A hydrophobic patch beside the open edge of a β-strand poses two chemical problems at once: the patch calls for nonpolar side chains, while the edge calls for precisely placed backbone hydrogen bonds. The target here, a TIR domain-containing protein from flowering plants, presented both to a 68-residue minibinder.

Target sequence: MYRGKDGERELSRSQKPDQLWEVFINHRGIDTKRSVAGLLYDNLTRHELHPFMDVKSMSPGDKLFETIDSAIRNCKVGVAIFSPHYCESEFCLHELATLLESKKKVIPIFVDIKPSELRVMVNGRFGVEELQRFRWALMEAKYIVGLAFDSSNG

Starting binder: MKIKAYEGDYDEDKLLFEIEIEEDDEKEIEKVIDEFLKKYNGGGVVNPVDGKPFISFLILFVKSELKK

Structure prediction before any mutation:
């Protein structure tokens, strides 16, 4: 059973970016949802852009990853908002790695964290290949020109 | 608005340049972003010091990248 009668709509979408997300917002919600990431989302929307921000943690990771991977493939620019708890999130690290592997432009933003403080700890959560992938992604992001924000300065 | 551009960890590493511009001068802000991106292909951080307009600056940065 195919998924409805709109198969030609899918083909048109692949050749025309009518579902183009100009900006993919990669962020740790516990740190930035109600601050930088939320404000960015709202202001991009006011500028009539189409930001993607997946702030929901869902149990079925496979469905969520498929949606995230599709949004990344269809975005023009990723905004990676690094924050104190960013590297604790497999979602954040996966999204960053996928953005970079897809050769998307990434704008790093450092909120209350310095580039040298980004690291994935060896704690048994990740296999060797996953750990290498995430560390590679963080290293790549550190060499991209980005912005810094220290909330103590206002 | 004062904008400082650094290499590496901001505040503690090499200051590349510093400029003071009007918060609502979008053309000058875009020019600063473009000059920094052209000059530096290593790691770097732009910090809008006194940056209450951080989100405005971020929006311009994003728009600059979208033009490419």
């Amino acid at each position: 059973m195919y998924r409805g009668k709109d198969g030609e709509r899918e083909l048109s979408r692949s050749q025309k970016p009518d579902q183009l997300w100009e900006v993919f917002i990669n962020h740790r919600g516990i740190d930035t949802k109600r601050s930088v990431a939320g404000l960015l989302y709202d202001n991009l929307t006011r500028h009539e852009l189409h930001p993607f921000m997946d702030v929901k943690s869902m149990s079925p990771g496979d469905k969520l990853f498929e949606t995230i991977d599709s949004a990344i493939r269809n975005c023009k620019v990723g905004v990676a908002i690094f924050s104190p708890h960013y590297c604790e999130s497999e979602f954040c690290l996966h999204e960053l790695a996928t953005l970079l592997e897809s050769k998307k432009k990434v704008i790093p933003i450092f909120v209350d964290i310095k580039p040298s403080e980004l690291r994935v700890m060896v704690n048994g959560r990740f296999g060797v290949e996953e750990l290498q992938r995430f560390r590679w992604a963080l290293m790549e992001a550190k060499y991209i020109v980005g912005l810094a924000f220290d909330s103590s300065n206002g | 608005m004062k904008i400082k551009a650094y290499e590496g960890d901001y505040d503690e590493d090499k200051l590349l340049f510093e400029i003071e511009i009007e918060e609502d001068d979008e053309k000058e802000i875009e020019k600063v972003i473009d000059e920094f991106l052209k000059k530096y292909n290593g790691g770097g951080v732009v910090n809008p010091v006194d940056g209450k307009p951080f989100i405005s600056f971020l929006i311009l940065f994003v728009k600059s990248e979208l033009k490419k």

Nothing was measured: all structures were predicted, and each substitution's effect was inferred from a computed assessment of the interface.

At the start, the binder's third strand (G44 to N47) paired with target G146 and A148. Its second helix laid F54, L58 and F61 across a patch formed by target L40, I107, I109, L147 and F149, and its loop residues D9 and Y10 met target K114 to S116. Each mutant was built on and compared with the template, meaning the best design so far.

The first mutant, L58Y+L66V, was expected to hurt badly. Binder L58 had nestled among target L40, I109 and L147, and binder L66 against target E22, L49, K76 and V77. The mutant could not be placed reliably, so crowding by the larger tyrosine was only a possible explanation.

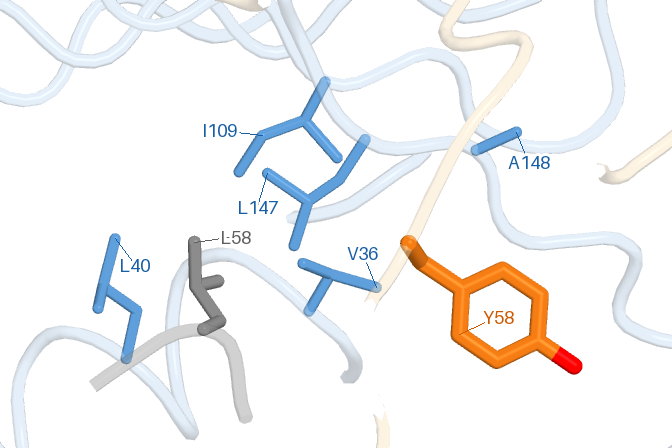
L58Y overlaid on the template's pose near target L40, I109 and L147, with the old side chain gray, the new one orange and target residues blue. Only one of the repeated predictions is pictured each time, with dashes for its possible hydrogen bonds; the text goes by what most predictions agree on, which may be fewer bonds.

D9G+F54L+E65L was expected to hurt. Glycine gave up the aspartate's hydrogen bonds to target S116, and leucine at 54 lost the ring's contacts with target I109, L147 and F149. Leucine at 65 added contacts with target V77 and K105, apparently too little compensation.

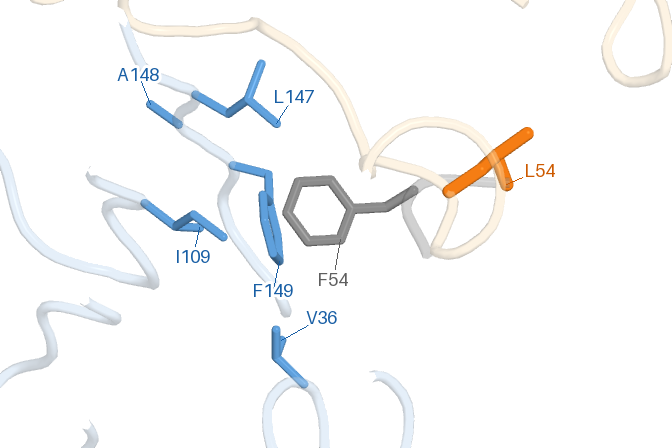
F54L beside target I109, L147 and F149.

For G42L+L58K, the expected harm was large, and no trustworthy complex emerged. Binder G42 had only grazed target Y143, whereas position 58 faced a hydrophobic cluster. The cost of burying lysine's charge there was the likelier cause.

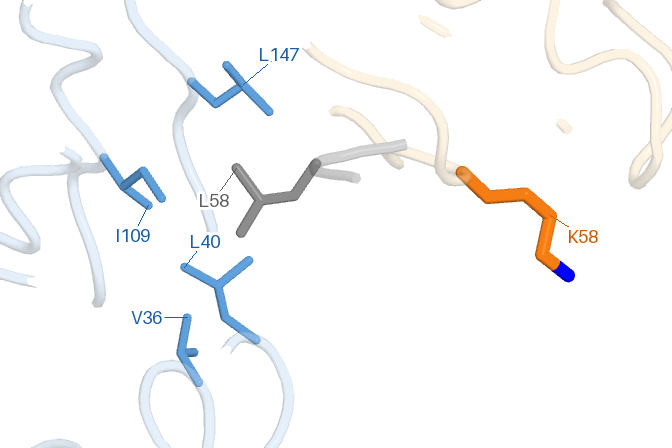
L58K overlaid on the template's pose among target V36, L40, I109 and L147.

V46L+N47L was expected to help and became the template. Binder L46 kept the backbone hydrogen bonds to target G146 and A148 and added packing against L147, while binder L47 still met target A148. More nonpolar surface along the paired strand plausibly suited this edge, though neither substitution was tested alone.

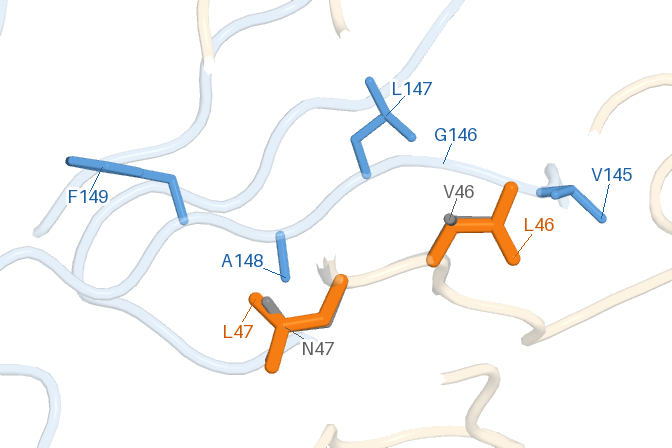
V46L+N47L along target V145 to F149.

F54W+L66Y was expected to hurt. Tryptophan kept target F149 but left I109, L147 and A148 for V36 and L39, suggesting that the larger ring did not fit phenylalanine's place. Tyrosine gained a backbone hydrogen bond with target K76 but lost V77.

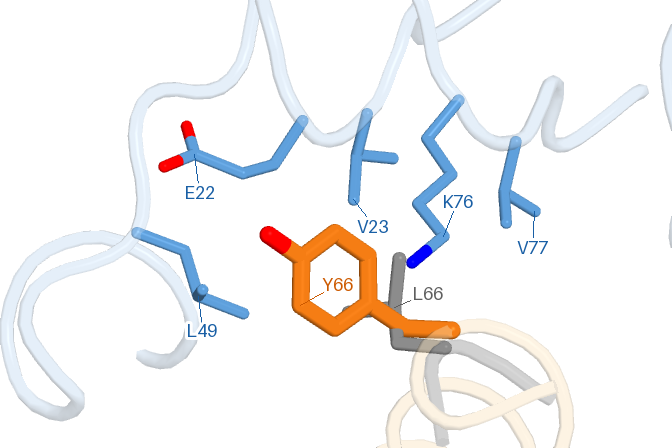
L66Y near target E22, L49, K76 and V77.

Next came F57R+L58R+L66I, expected to hurt severely. Binder F57 and L58 had both covered target L147, and two arginines probably brought too much charge to that nonpolar surface. Without a dependable model of the complex, the isoleucine's role stayed unknown.

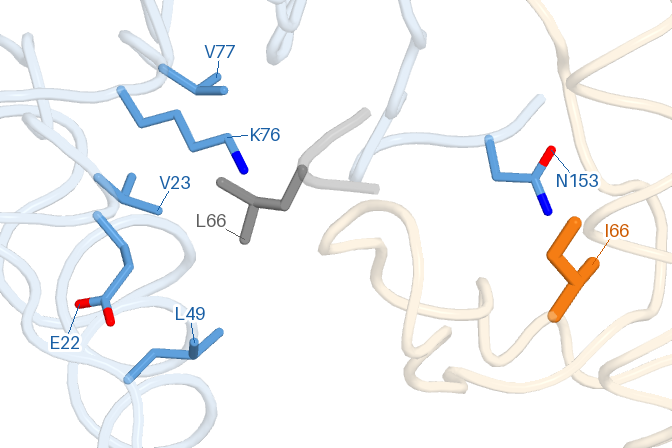
L66I overlaid on the template's pose near target E22, L49, K76 and V77.

D9L+G44Y+K63N was expected to hurt greatly. Leucine could not keep the side-chain hydrogen bonding to target S116, and asparagine lost the lysine's bond to target H47. Tyrosine reached target F110 and P115, but its backbone bond to G146 passed to neighbouring binder residues, suggesting that the bulky ring shifted the strand pairing.

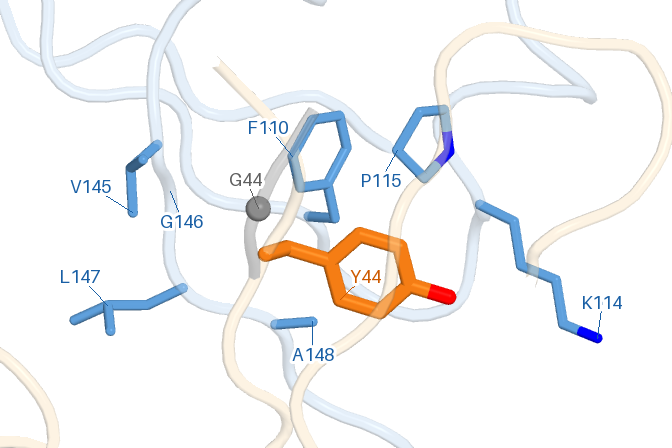
G44Y among target F110, P115, G146 and A148.

Together, K14N+G44A+E65M were expected to help, and all three were carried forward. Methionine kept the contact with target I107 and added packing on K105, as a flexible nonpolar chain can do along a lysine's hydrocarbon stem. Alanine preserved the bond to target G146, and position 14 made no lasting contact. Methionine offered the most visible explanation, but its effect was not isolated.

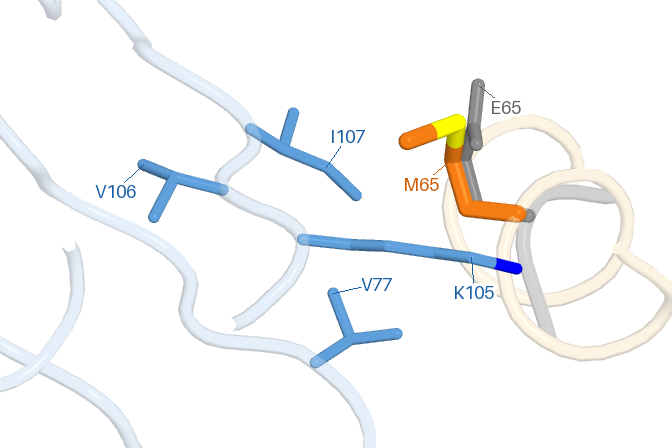
E65M beside target V77, K105 and I107.

D9Y+M65I was expected to hurt badly. Tyrosine moved to target P115 and K142, abandoning the S116 hydrogen bonds, and binder Y10 lost its own contact with target P115. Isoleucine still touched target K105 and I107 but lacked the backbone bond to K105. Polar contacts thus disappeared in two separate regions.

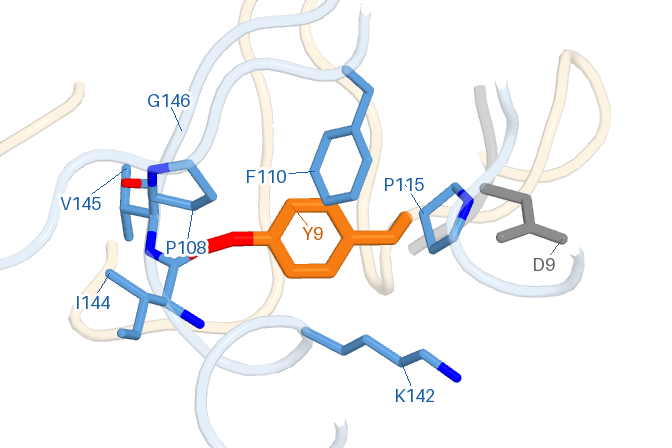
D9Y near target P115 and K142, with the template overlaid on the mutant's pose.

V49D+P53L was expected to help, making it the new template. Binder D49 only brushed target N153, and binder L53 had no stable partner, so direct contacts did not explain the gain. Elsewhere, binder F54, F61 and M65 picked up target V36, V145 and V77, respectively, while some other packing was lost.

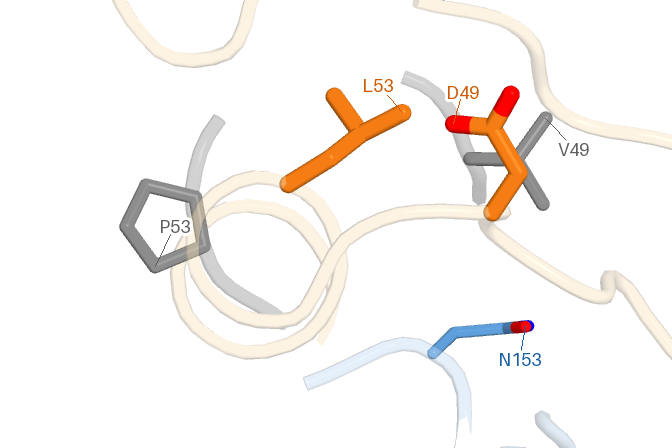
V49D+P53L with target N153.

With F36E+L46K+K68L, the design was expected to suffer greatly. Glutamate lost the ring's packing on target V145, lysine lost position 46's backbone bonds to target G146 and A148, and leucine lost the terminal bond to target K105. Binder G43 and V45 now paired with target G146, again suggesting a slipped strand.

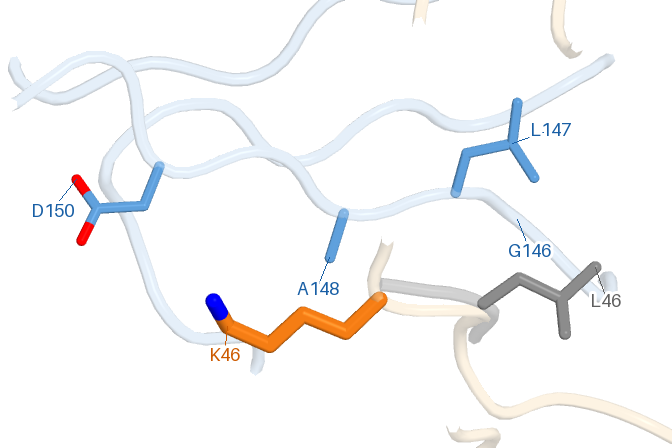
L46K beside target G146, L147, A148 and D150.

F36L+D50L+F54D was expected to hurt. Binder F54 had contacted target V36, I109, L147 and F149, whereas the short, charged aspartate scarcely reached the last of these. Leucine at 36 lost target V145. A new backbone bond between binder L50 and target N153 apparently could not offset the missing hydrophobic contact.

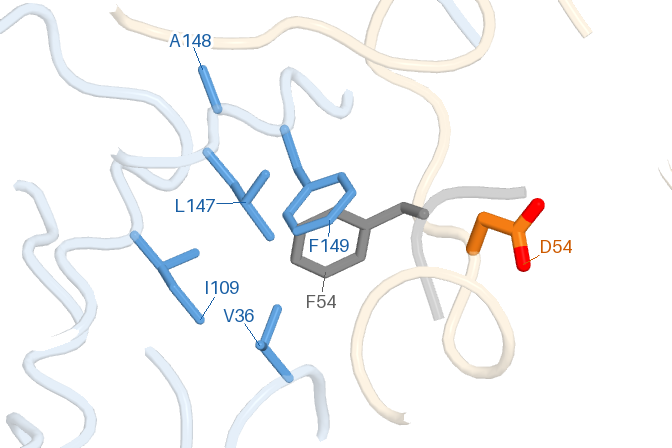
F54D facing target V36, I109, L147 and F149.

The expected damage from L46V+I59T was large. Valine retained leucine's strand bonds and its contact with target L147. Threonine exchanged isoleucine's packing on target N43 and L44 for a hydrogen bond to N43 and contact with H47. That pointed to a need for nonpolar bulk at 59, although the reversion at 46 may also have contributed.

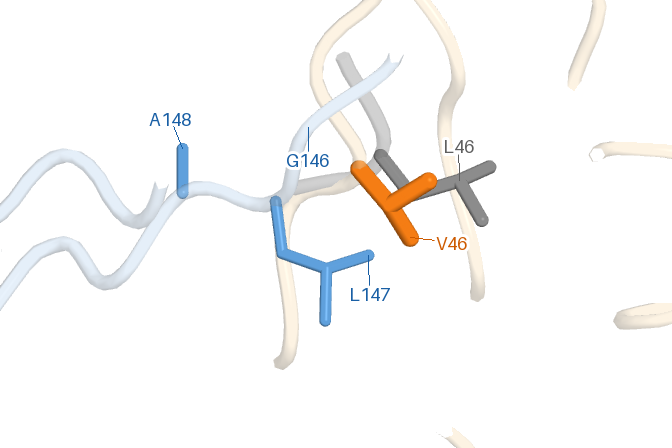
L46V alongside target G146, L147 and A148.

V62F+M65V was expected to hurt severely. Binder V62 had touched only target I107, while phenylalanine also reached V23, L44, V77 and V79. However, valine at 65 lost target V77, and binder K63 and L66 lost packing on target H47 and E22. The ring may have wedged the helix away despite making more contacts itself.

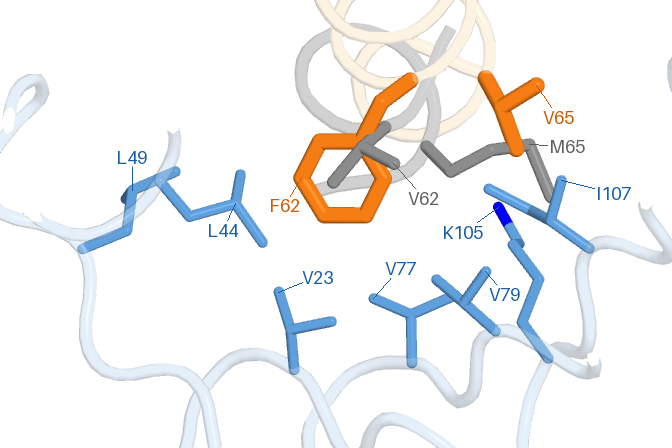
V62F+M65V among target V23, L44, V77, V79, K105 and I107.

G42L+D49Y+L58Y was expected to hurt. Positions 42 and 49 remained marginal. Tyrosine at 58 was accommodated this time, keeping target I109 and L147 and hydrogen bonding to the A148 backbone, but it lost target L40. It therefore seemed possible at this position, though a poorer fit than leucine.

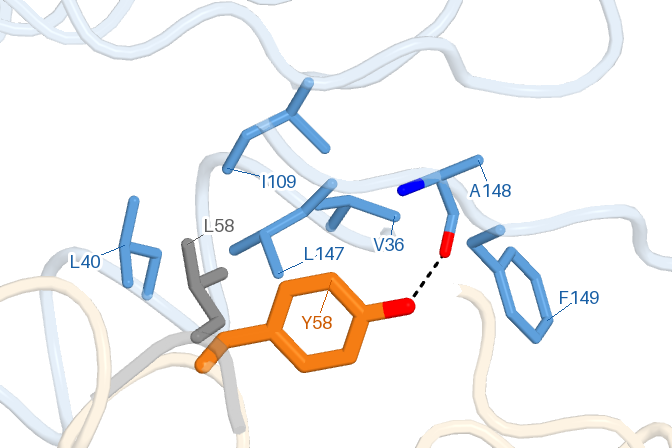
L58Y among target L40, I109, L147 and A148.

Y10V+N41M+P48S was expected to hurt a great deal. Binder Y10 had lain against target I113, K114, P115 and A148 and hydrogen bonded to the I113 backbone. Valine, with neither ring nor hydroxyl, kept only glancing contact. The other two positions hardly met the target, though replacing proline might have loosened the strand.

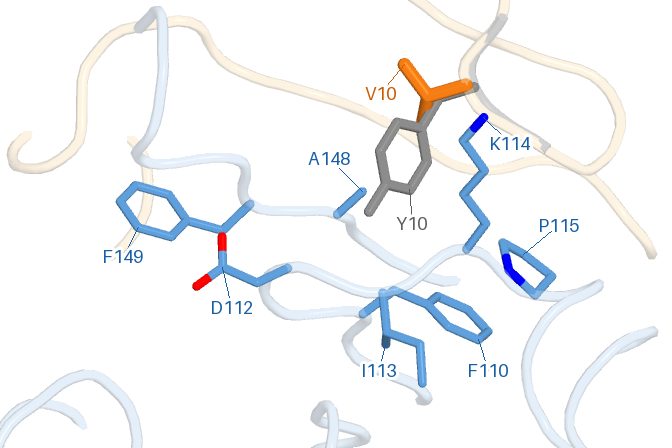
Y10V near target I113, K114, P115 and A148.

For D9N+A44G, severe harm was expected. Asparagine kept the hydrogen bonds to target S116, with its packing moving from K114 and S116 to P115, and glycine kept the bond to target G146. These modest changes explained little. Losing a negative charge near target K114, or making the strand more flexible, may have mattered.

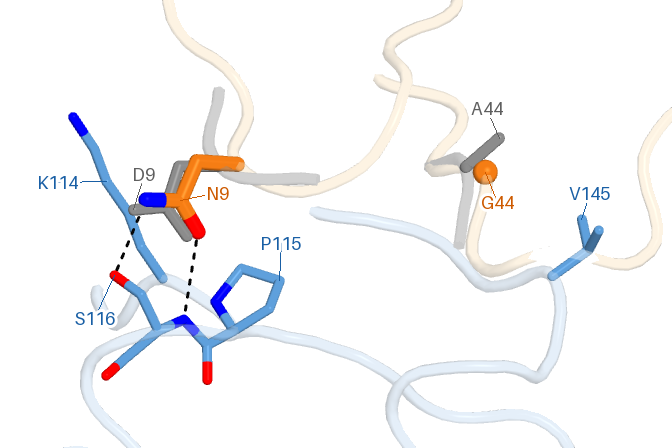
D9N+A44G with target K114, P115, S116 and V145.

Y40K+I55V was expected to hurt. Lysine lost a faint contact with target V145, while valine kept target L39 and added N43. The likelier trouble lay farther away: the strand pairing rearranged, and binder D9, Y10 and D11 lost contacts, including D11's salt bridge to target K114.

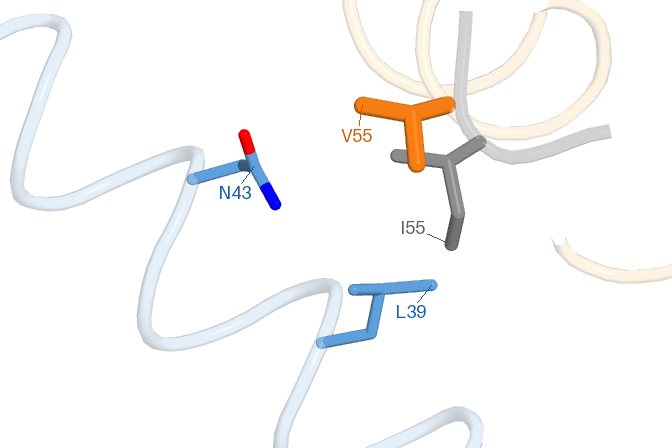
I55V beside target L39 and N43.

D11E+G43S was expected to make little difference, so the template stayed. Glutamate preserved the salt bridge to target K114, suggesting that either acid could serve. Serine lost glycine's backbone bond to target Y143 without an evident net cost.

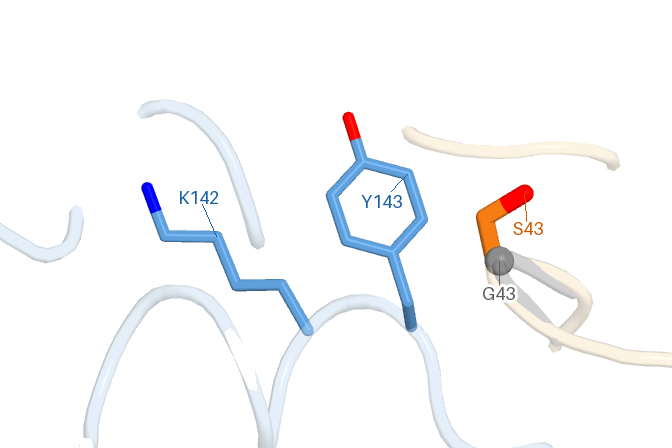
G43S near target K142 and Y143.

The best design combined K14N+G44A+V46L+N47L+V49D+P53L+E65M. Together these were expected to help greatly relative to the start, and the interface was predicted with confidence.

Final binder: MKIKAYEGDYDEDNLLFEIEIEEDDEKEIEKVIDEFLKKYNGGAVLLPDDGKLFISFLILFVKSMLKK

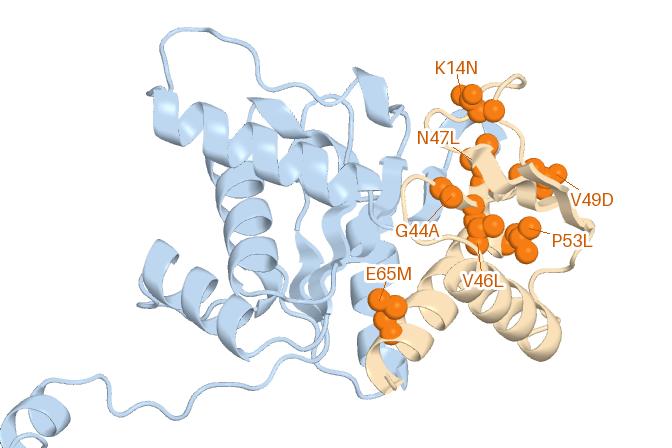
The final complex, with the target pale blue, the binder pale orange and side chains that differ from the start as orange spheres.

Because substitutions always came in groups, the preferences at single positions remained inferences. The predictions favored a binder strand paired with target G146 and A148, carrying a small alanine at 44 and nonpolar V45, L46 and L47. Over the hydrophobic patch they favored a closely fitted helix: phenylalanine at 54, leucine at 58 and 66, isoleucine at 59, compact valine at 62 and flexible methionine at 65, with binder F57 and F61 covering target L147. At target I113 to S116 they favored aspartate at binder position 9, tyrosine at 10 and an acid at 11.

The predictions disfavored charge at binder positions 46, 54, 57 and 58, large rings at 44 and 62, and β-branched side chains at 65. Above all, they disfavored new contacts that came at the expense of the strand pairing, the helix's fit or the loop's polar bonds.